# Mutating a nanobody against a DUF6522 family protein

The surface this nanobody covers is made of β-strands and neighboring helices, with hydrophobic side chains lying among charged ones. It belongs to a DUF6522 family protein from Roseobacteraceae, and the sequence shown may be one domain of it.

Target sequence: MKLSLANGQVTVDGADLAPLLAMEPDGLRRKMRDGDVRILSETGEGDDAGRQRVTFWTKQWRVRLTCDAEGVVVKQSRARIGP

Starting nanobody: QVQLVESGGGSVQAGGSLRLSCAASGNISNVRAMGWFRQAPGKEREGVAALFIFGSIPYYADSVKGRFTVSLDNAKNTVYLQMNSLKPEDTALYYCAAVSWQWDSPSGRVIITQYWGQGTQVTVSA

Predicted starting complex, target first:
């Protein structure tokens, strides 16, 4: 999986993200519209310069993606956080 | 373009309190979450507290639960961090952060933008 890192933005294909959150792309779109997806993104500083970490939450799941400076995901975690 | 300006940092003795403020301006209509990170020298930046605009559920790191409170004044577009019972280990540069995200329908992609303030120093002496 590869993220796009350009212009201070992180871009991820809905087709890649949605299955990690146990849903279809159209379901992800609707949940994002309805405010049911929470997202935080952070850039690395110091020793982590050039890395980006993005965390996605729904009521049921936390997905965390860490990528290098080219956007290649080097770490991925998924945890169930609700029923 | 979102600008974040922190204030309220300073020096305090252990057991004291500080209140940080972060005013957001610019194109803020798409901001979905605001919160606070901190970075002590030689350590990774860590999340401290966040408030997601939809859902209204605050997040707190375990090390600050019961001592710190995050809140949002929508009328002023300002997020606050009330820090009570401060400890020397709370010494760090505290950053305000804001996140916007949107679905790009033509491409089917999720676009995420993170904004950072310049940081405000908090120093807690024993």
């Amino acid at each position: 999986m590869k993220l796009s890192l350009a212009n201070g933005q992180v871009t991820v294909d809905g087709a890649d993200l949605a299955p990690l959150l146990a849903m279809e792309p159209d379901g992800l779109r609707r949940k994002m519209r309805d405010g049911d997806v929470r997202i935080l993104s952070e850039t690395g500083e110091g020793d982590d310069a050039g890395r980006q970490r993005v965390t996605f939450w729904t009521k049921q799941w936390r997905v965390r993606l860490t990528c290098d400076a080219e956007g290649v995901v080097v770490k991925q975690s998924r945890a169930r956080i609700g029923p | 373009q979102v600008q974040l300006v922190e204030s309220g940092g300073g020096s305090v003795q252990a057991g004291g309190s500080l209140r940080l403020s972060c005013a957001a301006s610019g194109n803020i209509s798409n901001v979905r979450a605001m919160g606070w990170f901190r970075q002590a020298p030689g350590k990774e930046r860590e999340g401290v507290a966040a408030l997601f605009i939809f859902g209204s559920i605050p997040y707190y790191a375990d090390s600050v639960k019961g001592r710190f409170t995050v809140s949002l004044d929508n009328a002023k577009n300002t997020v606050y961090l009330q820090m009570n019972s401060l400890k020397p280990e709370d010494t760090a540069l505290y950053y305000c952060a804001a996140v916007s995200w949107q679905w790009d329908s033509p491409s089917g992609r999720v676009i995420i933008t993170q904004y950072w303030g310049q940081g405000t120093q908090v120093t807690v002496s024993a």

All structures and binding changes here are a computational model's predictions, not experimental observations. Residues are numbered sequentially along each chain, not by an antibody scheme. Each step mutates the parent, meaning the best binder so far, and is compared with it. CDR1, CDR2 and CDR3 are the binder's variable loops.

## p.Val99Leu and p.Arg109Lys

In CDR3, Val99 grazes target Ile39 and Leu40, while Arg109 lies against target Thr11 and Asp13, forming a salt bridge with the latter. What do leucine and lysine do in their places?

Result: The pair is predicted to be neutral, and the parent stays. Leu99 fits more closely against target Ile39 and Leu40, to no evident benefit. Lys109 keeps the salt bridge, suggesting that either positive side chain serves.

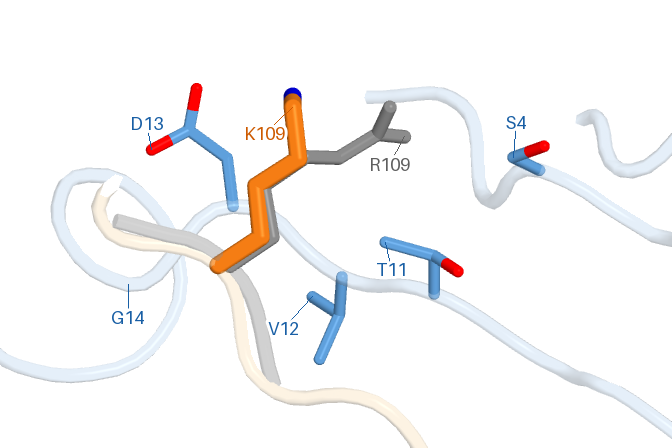
p.Arg109Lys near target Thr11 and Asp13, with the old side chain gray, the new one orange and target residues blue. Throughout, dashed lines are the polar contacts of just the one model drawn; the text goes by what most predictions agree on, which may be fewer bonds.

## p.Phe54Tyr

Phe54 in CDR2 rests on target Gly35. What happens when its ring gains a hydroxyl?

Result: Predicted affinity is about the same, so the mutation is dropped. Tyr54 also rests on Gly35, and its hydroxyl apparently finds no partner.

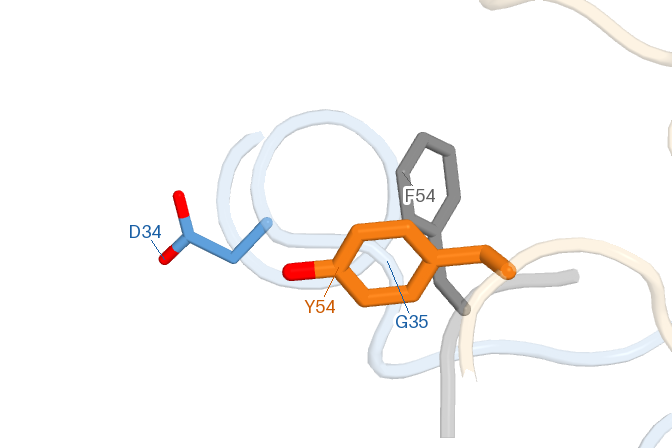
p.Phe54Tyr beside target Asp34 and Gly35.

## p.Gly108Glu

Gly108 in CDR3 shares a backbone hydrogen bond with target Gly14. Does an acidic side chain matter here?

Result: The mutation is computed to be neutral and is not kept. The backbone bond survives, probably because it needs no particular side chain. Elsewhere, binder Trp101 gains a hydrogen bond to target Val37, while binder Gln114 leaves target Ser41.

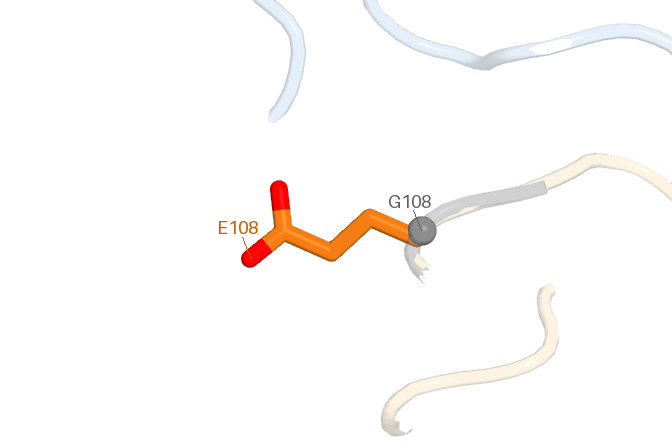
p.Gly108Glu, with no target residue near enough to draw.

## p.Phe54Lys and p.Arg109Lys

Binder Phe54 touches target Gly35, and binder Arg109 pairs with target Asp13. What if both become lysine?

Result: Predicted affinity rises, and this design becomes the parent. Lys54 still touches Gly35 and adds a hydrogen bond to the backbone of target Asp34 and a salt bridge with Asp36. Lys109 keeps its bridge, and binder Ala50 and Tyr59 now meet target Leu40. A positive charge beside this acidic patch is the likely gain, though no variant isolates Lys54.

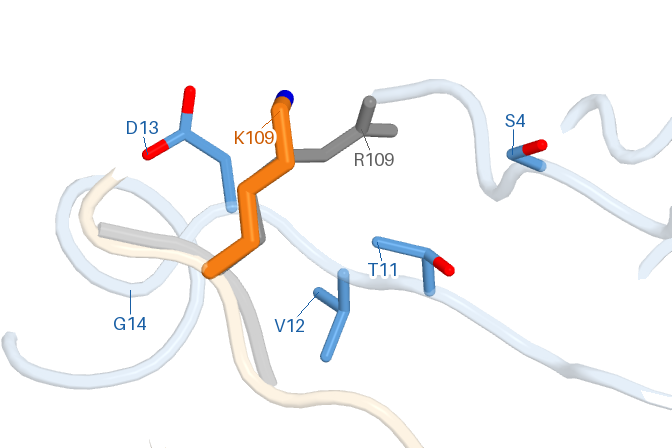
p.Arg109Lys beside target Thr11, Val12 and Asp13.

## p.Lys54Phe and p.Trp103Tyr

Binder Lys54 engages the acidic patch, and Trp103 in CDR3 nestles among target Gly14, Pro25, Leu28, Arg29 and Met32. How do phenylalanine and tyrosine compare?

Result: This variant is less likely to bind, by the model, and is discarded. Phe54 gives up the polar bonds and only brushes target Arg38, while the smaller Tyr103 no longer reaches Gly14 or Pro25. Either loss could be responsible.

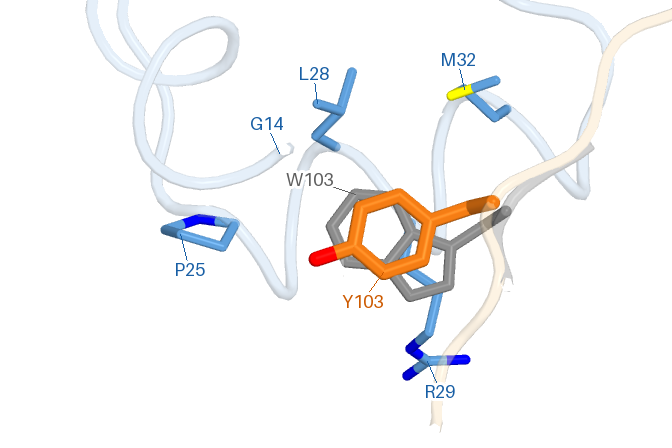
p.Trp103Tyr among target Gly14, Pro25, Leu28, Arg29 and Met32.

## p.Ala50Leu and p.Phe52Leu

In CDR2, Ala50 touches target Leu40, and Phe52 spans target Arg38, Leu40 and Trp57. What does leucine do at both positions?

Result: Predicted affinity falls sharply, and the parent stands. Leu50 still meets Leu40, but Leu52 retains only Arg38, and binder Lys54 and Ile57 also lose contacts. Removing the flat ring, adding bulk at position 50, or both may unsettle the loop.

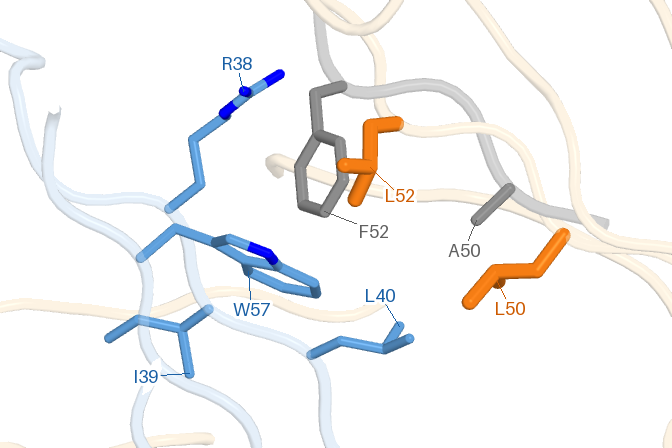
p.Phe52Leu and p.Ala50Leu near target Arg38, Leu40 and Trp57.

## p.Val99Ile and p.Trp101Tyr

In CDR3, Val99 skims target Ile39, and Trp101 lies on target Arg38 and Ile39. What follows when they become isoleucine and tyrosine?

Result: The step is predicted to be beneficial, and both mutations are carried forward. Tyr101 keeps the packing and hydrogen-bonds to the backbone of target Val37 and Ile39, while Ile99 makes only light contact. Target Leu40 trades binder Ala50 and Phe52 for framework Phe37. The new hydrogen bonds are a plausible cause, but neither mutation is tested alone.

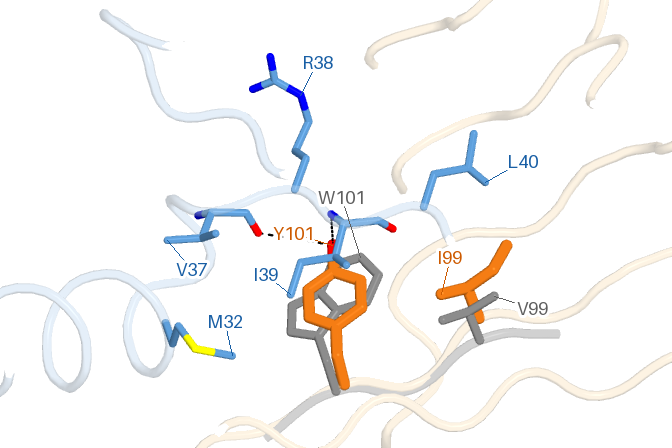
p.Trp101Tyr and p.Val99Ile near target Val37, Arg38, Ile39 and Leu40.

## p.Val110Ser and p.Ile112Asp

Val110 and Ile112 in CDR3 pair backbone to backbone with target Val12 and Val10, and together also contact target Met32, Ile39 and Phe56. How do polar replacements fare?

Result: The pair is computed to be strongly unfavorable and is rejected. The model cannot place this binder reliably, so new contacts are unknown. Burying a hydroxyl and a charge in a hydrophobic patch is probably costly.

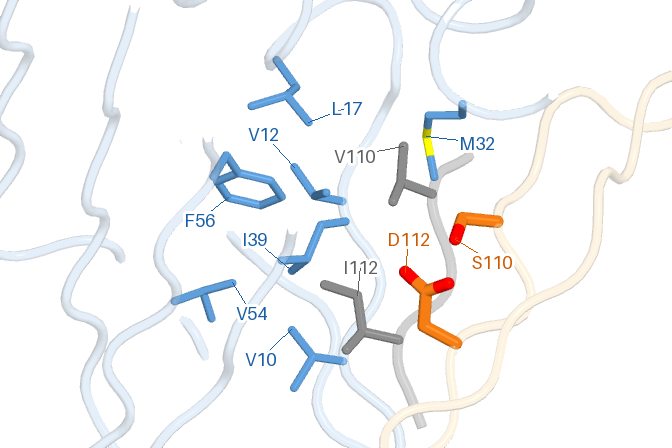
p.Ile112Asp and p.Val110Ser overlaid on the parent's pose, near target Val10, Val12, Met32 and Phe56.

## p.Ile57Asn and p.Tyr101Arg

Ile57 in CDR2 leans on target Arg38, as does binder Tyr101, which also bonds to target Val37 and Ile39. What do asparagine and arginine change?

Result: By the model, the variant is far less likely to bind, so the parent remains. Asn57 has no lasting contact. Arg101 bonds to the backbone of target Met32 and Val37 but loses the Ile39 bond and the Arg38 contact. Both positions thus release Arg38, which may explain the drop.

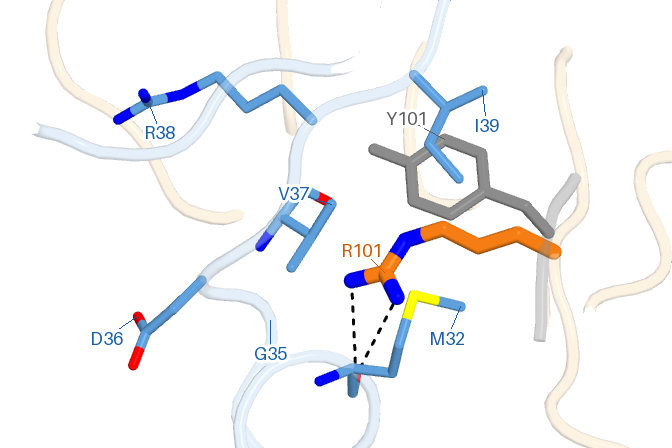
p.Tyr101Arg near target Met32, Val37, Arg38 and Ile39.

## p.Ile57Pro

What if binder Ile57, resting against target Arg38, changes alone to proline?

Result: The mutation is predicted to be highly deleterious and is dropped. Pro57 loses steady contact, although binder Ser56 now meets Arg38. The salt bridge from binder Lys54 disappears, as do contacts from binder Phe37 and Tyr59. Proline's constrained backbone may reshape CDR2, adding to the cost of losing isoleucine.

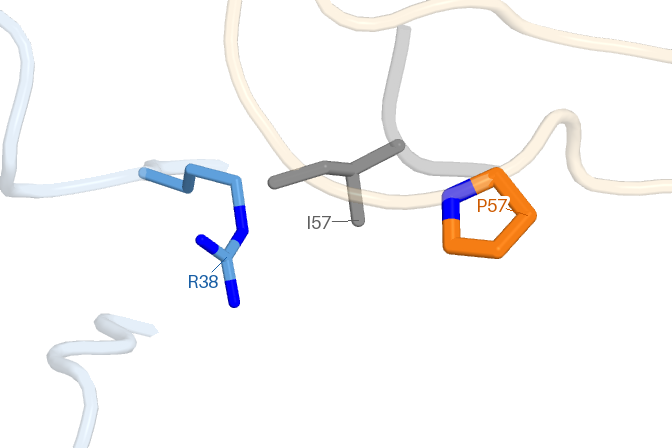
p.Ile57Pro beside target Arg38.

## p.Gln114Thr

Gln114 in CDR3 touches target Ser41 and hydrogen-bonds to its backbone. How does the shorter threonine compare?

Result: Predicted affinity hardly moves, and the parent is retained. Thr114 loses Ser41 and merely grazes target Gly8, so that hydrogen bond seems to contribute little.

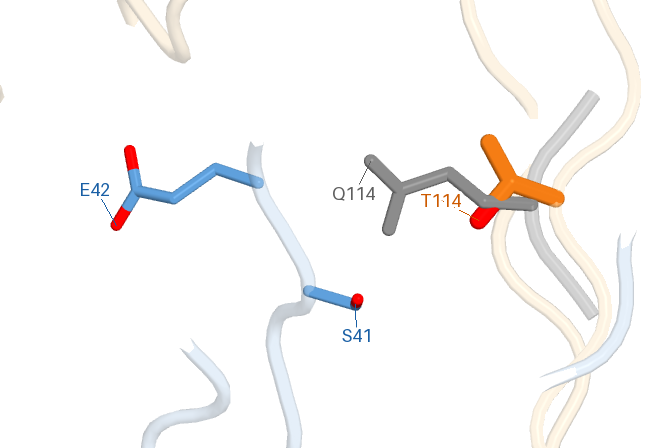
p.Gln114Thr near target Ser41 and Glu42.

## p.Tyr101Trp and p.Gln102Tyr

Binder Tyr101 bonds to the backbone of target Val37 and Ile39, while its CDR3 neighbor Gln102 just reaches target Met32. What comes of enlarging both?

Result: The step is computed to be unfavorable and is not adopted. Trp101 lies on target Arg38 and Ile39 without the hydrogen bonds, and Tyr102 only skims Met32. This supports a role for the Tyr101 hydroxyl, although the second mutation and shifted contacts elsewhere may contribute.

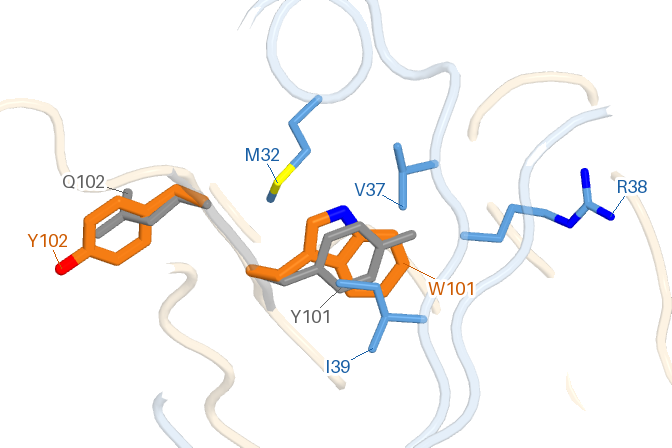
p.Tyr101Trp and p.Gln102Tyr near target Met32, Val37, Arg38 and Ile39.

## p.Tyr101Val and p.Ile112Leu

Binder Tyr101 holds the target stretch from Val37 to Ile39, and binder Ile112 sits against target Val10, Ile39 and Phe56. What happens with valine and leucine?

Result: Predicted affinity falls, and neither mutation is kept. Leu112 preserves isoleucine's contacts, whereas Val101 touches only Ile39 and loses the hydrogen bonds. Binder Trp103 also slips from target Pro25 and Met32. The contacts point toward position 101 without proving it.

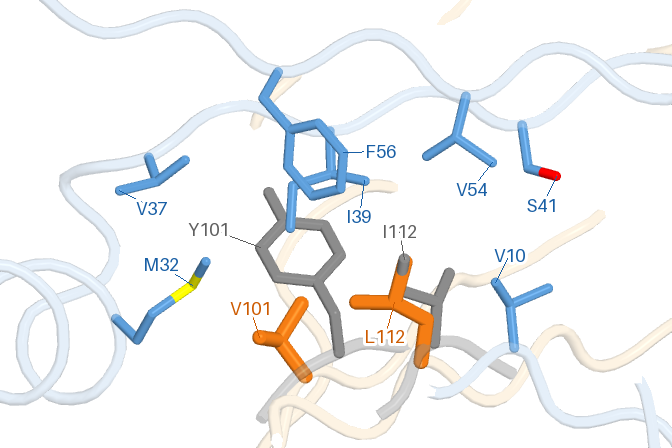
p.Ile112Leu and p.Tyr101Val near target Val10, Val37, Ile39 and Phe56.

## p.Gly108Leu and p.Val110Phe

Binder Gly108 and Val110 form backbone bonds with target Gly14 and Val12, and the valine side chain meets target Val12 and Met32. What does extra bulk do?

Result: The model makes binding much less likely, and the parent is unchanged. Both backbone bonds persist, and Phe110 contacts target Gly14, Leu17, Leu28 and Met32. However, binder Trp103 loses target Pro25 and Leu28, and binder Ile112 loses target Phe56. The new ring may crowd its neighbors out, though Leu108 could share the blame.

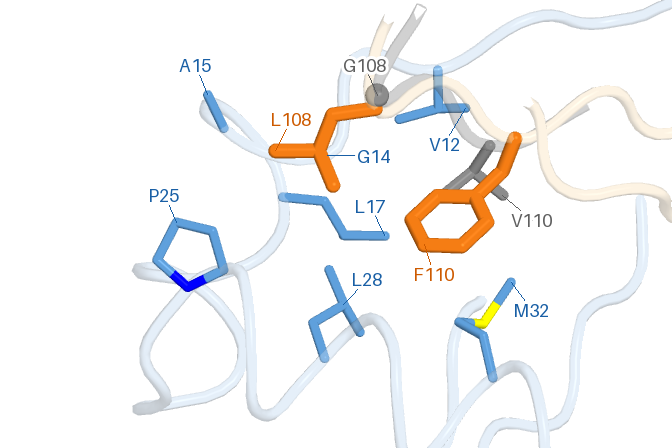
p.Val110Phe and p.Gly108Leu near target Val12, Gly14, Leu17, Leu28 and Met32.

## p.Phe52Tyr

Phe52 in CDR2 now lies against target Arg38, Ile39 and Trp57. What does a hydroxyl do here?

Result: The mutation is predicted to be deleterious and is set aside. Tyr52 keeps Arg38 and bonds to the Ile39 backbone, but no longer packs against Ile39 or Trp57. Binder Phe37 loses contacts, and binder Lys54 its salt bridge. The new bond apparently fails to repay these losses.

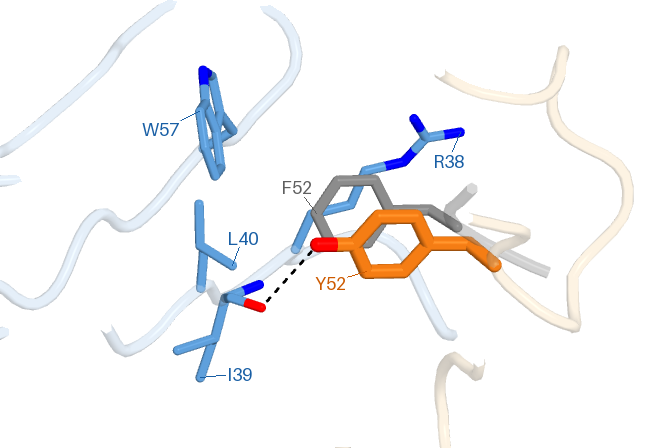
p.Phe52Tyr among target Arg38, Ile39, Leu40 and Trp57.

## p.Ile28Leu

Ile28 in CDR1 makes no consistent contact with the target. Does its isomer leucine make a difference?

Result: The design is more likely to bind, by the model, and becomes the parent. Leu28 has no lasting contact either, so the contacts do not explain the gain.

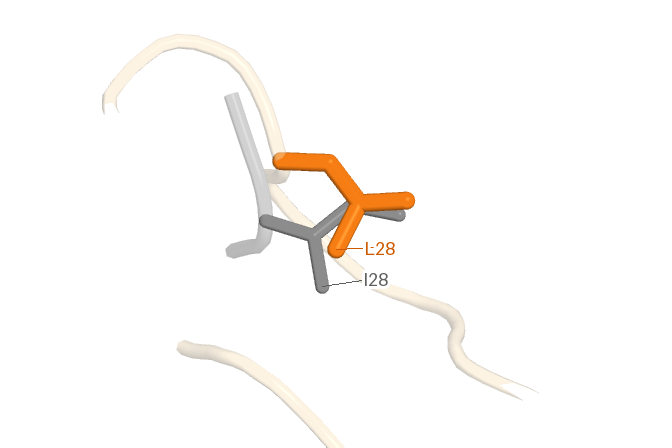
p.Ile28Leu, with no target residue within drawing range.

## p.Tyr59Glu and p.Ile112Phe

Tyr59 in CDR2 covers target Leu40 and Trp57, and binder Ile112 meets target Val10, Ile39 and Phe56. How do glutamate and phenylalanine fare?

Result: Predicted affinity falls steeply, and the pair is rejected. Glu59 forms a salt bridge with target Arg38 but leaves Leu40. Phe112 keeps its backbone bond, yet trades Phe56 for target Leu40 and Ser41. A poorer hydrophobic fit at either site may outweigh the new charge pair.

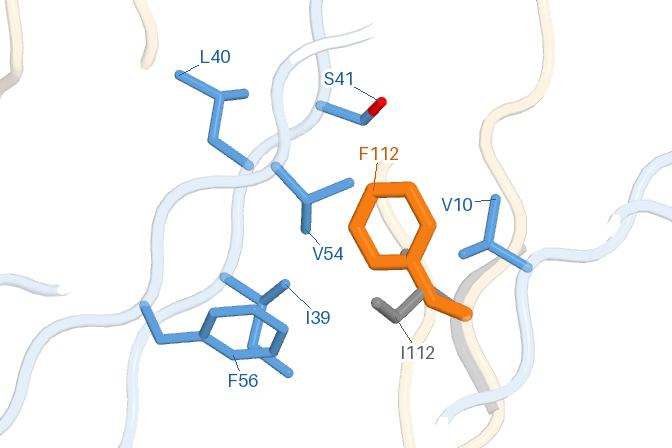
p.Ile112Phe near target Val10, Ile39, Leu40, Ser41 and Phe56.

## p.Ile57Lys

Binder Ile57 still lies along target Arg38. What happens with lysine there?

Result: This mutation is computed to be very unfavorable, and the parent stays. Lys57 finds no stable partner. Binder Lys54 loses its salt bridge, and binder Tyr101 its bond to target Ile39. Repulsion from Arg38 may contribute, but lost hydrophobic packing is what lysine shares with asparagine and proline here.

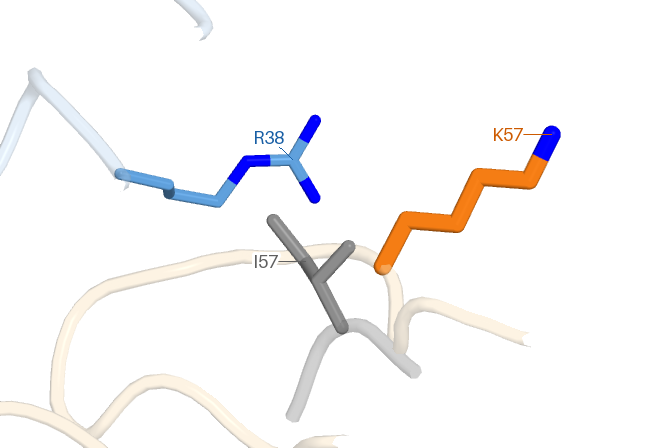
p.Ile57Lys beside target Arg38.

## Which design comes out best?

The best design carries p.Ile28Leu, p.Phe54Lys, p.Val99Ile, p.Trp101Tyr and p.Arg109Lys. Its predicted affinity is far above that of the starting nanobody, and its interface is modelled with confidence.

Final sequence: QVQLVESGGGSVQAGGSLRLSCAASGNLSNVRAMGWFRQAPGKEREGVAALFIKGSIPYYADSVKGRFTVSLDNAKNTVYLQMNSLKPEDTALYYCAAISYQWDSPSGKVIITQYWGQGTQVTVSA

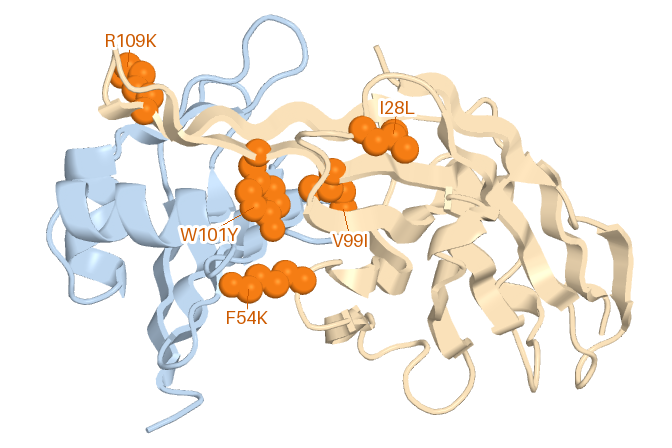
The final complex, with the target pale blue, the binder pale orange and side chains that differ from the start as orange spheres.

## What does this target want from a binder?

The predictions favor a CDR3 whose backbone at positions 108, 110 and 112 pairs with target Gly14, Val12 and Val10. The preferred designs have branched aliphatic side chains at 110 and 112, a positive charge at 109 for target Asp13, and tryptophan at 103 against the helices. Tyrosine at 101 combines packing with hydrogen bonds to the target backbone.

In CDR2, they favor lysine at 54 beside target Asp36, with binder Phe52, Ile57 and Tyr59 covering target Arg38, Ile39, Leu40 and Trp57. Single mutations support Phe52, Ile57 and the unexplained Leu28 in CDR1, while the other preferences rest on paired changes. Binder positions 99, 108 and 114 tolerate at least some substitution.

The model disfavors polar or bulky replacements at the aliphatic CDR3 sites, removal of Ile57, and new hydrogen bonds or salt bridges that come at the expense of existing hydrophobic packing.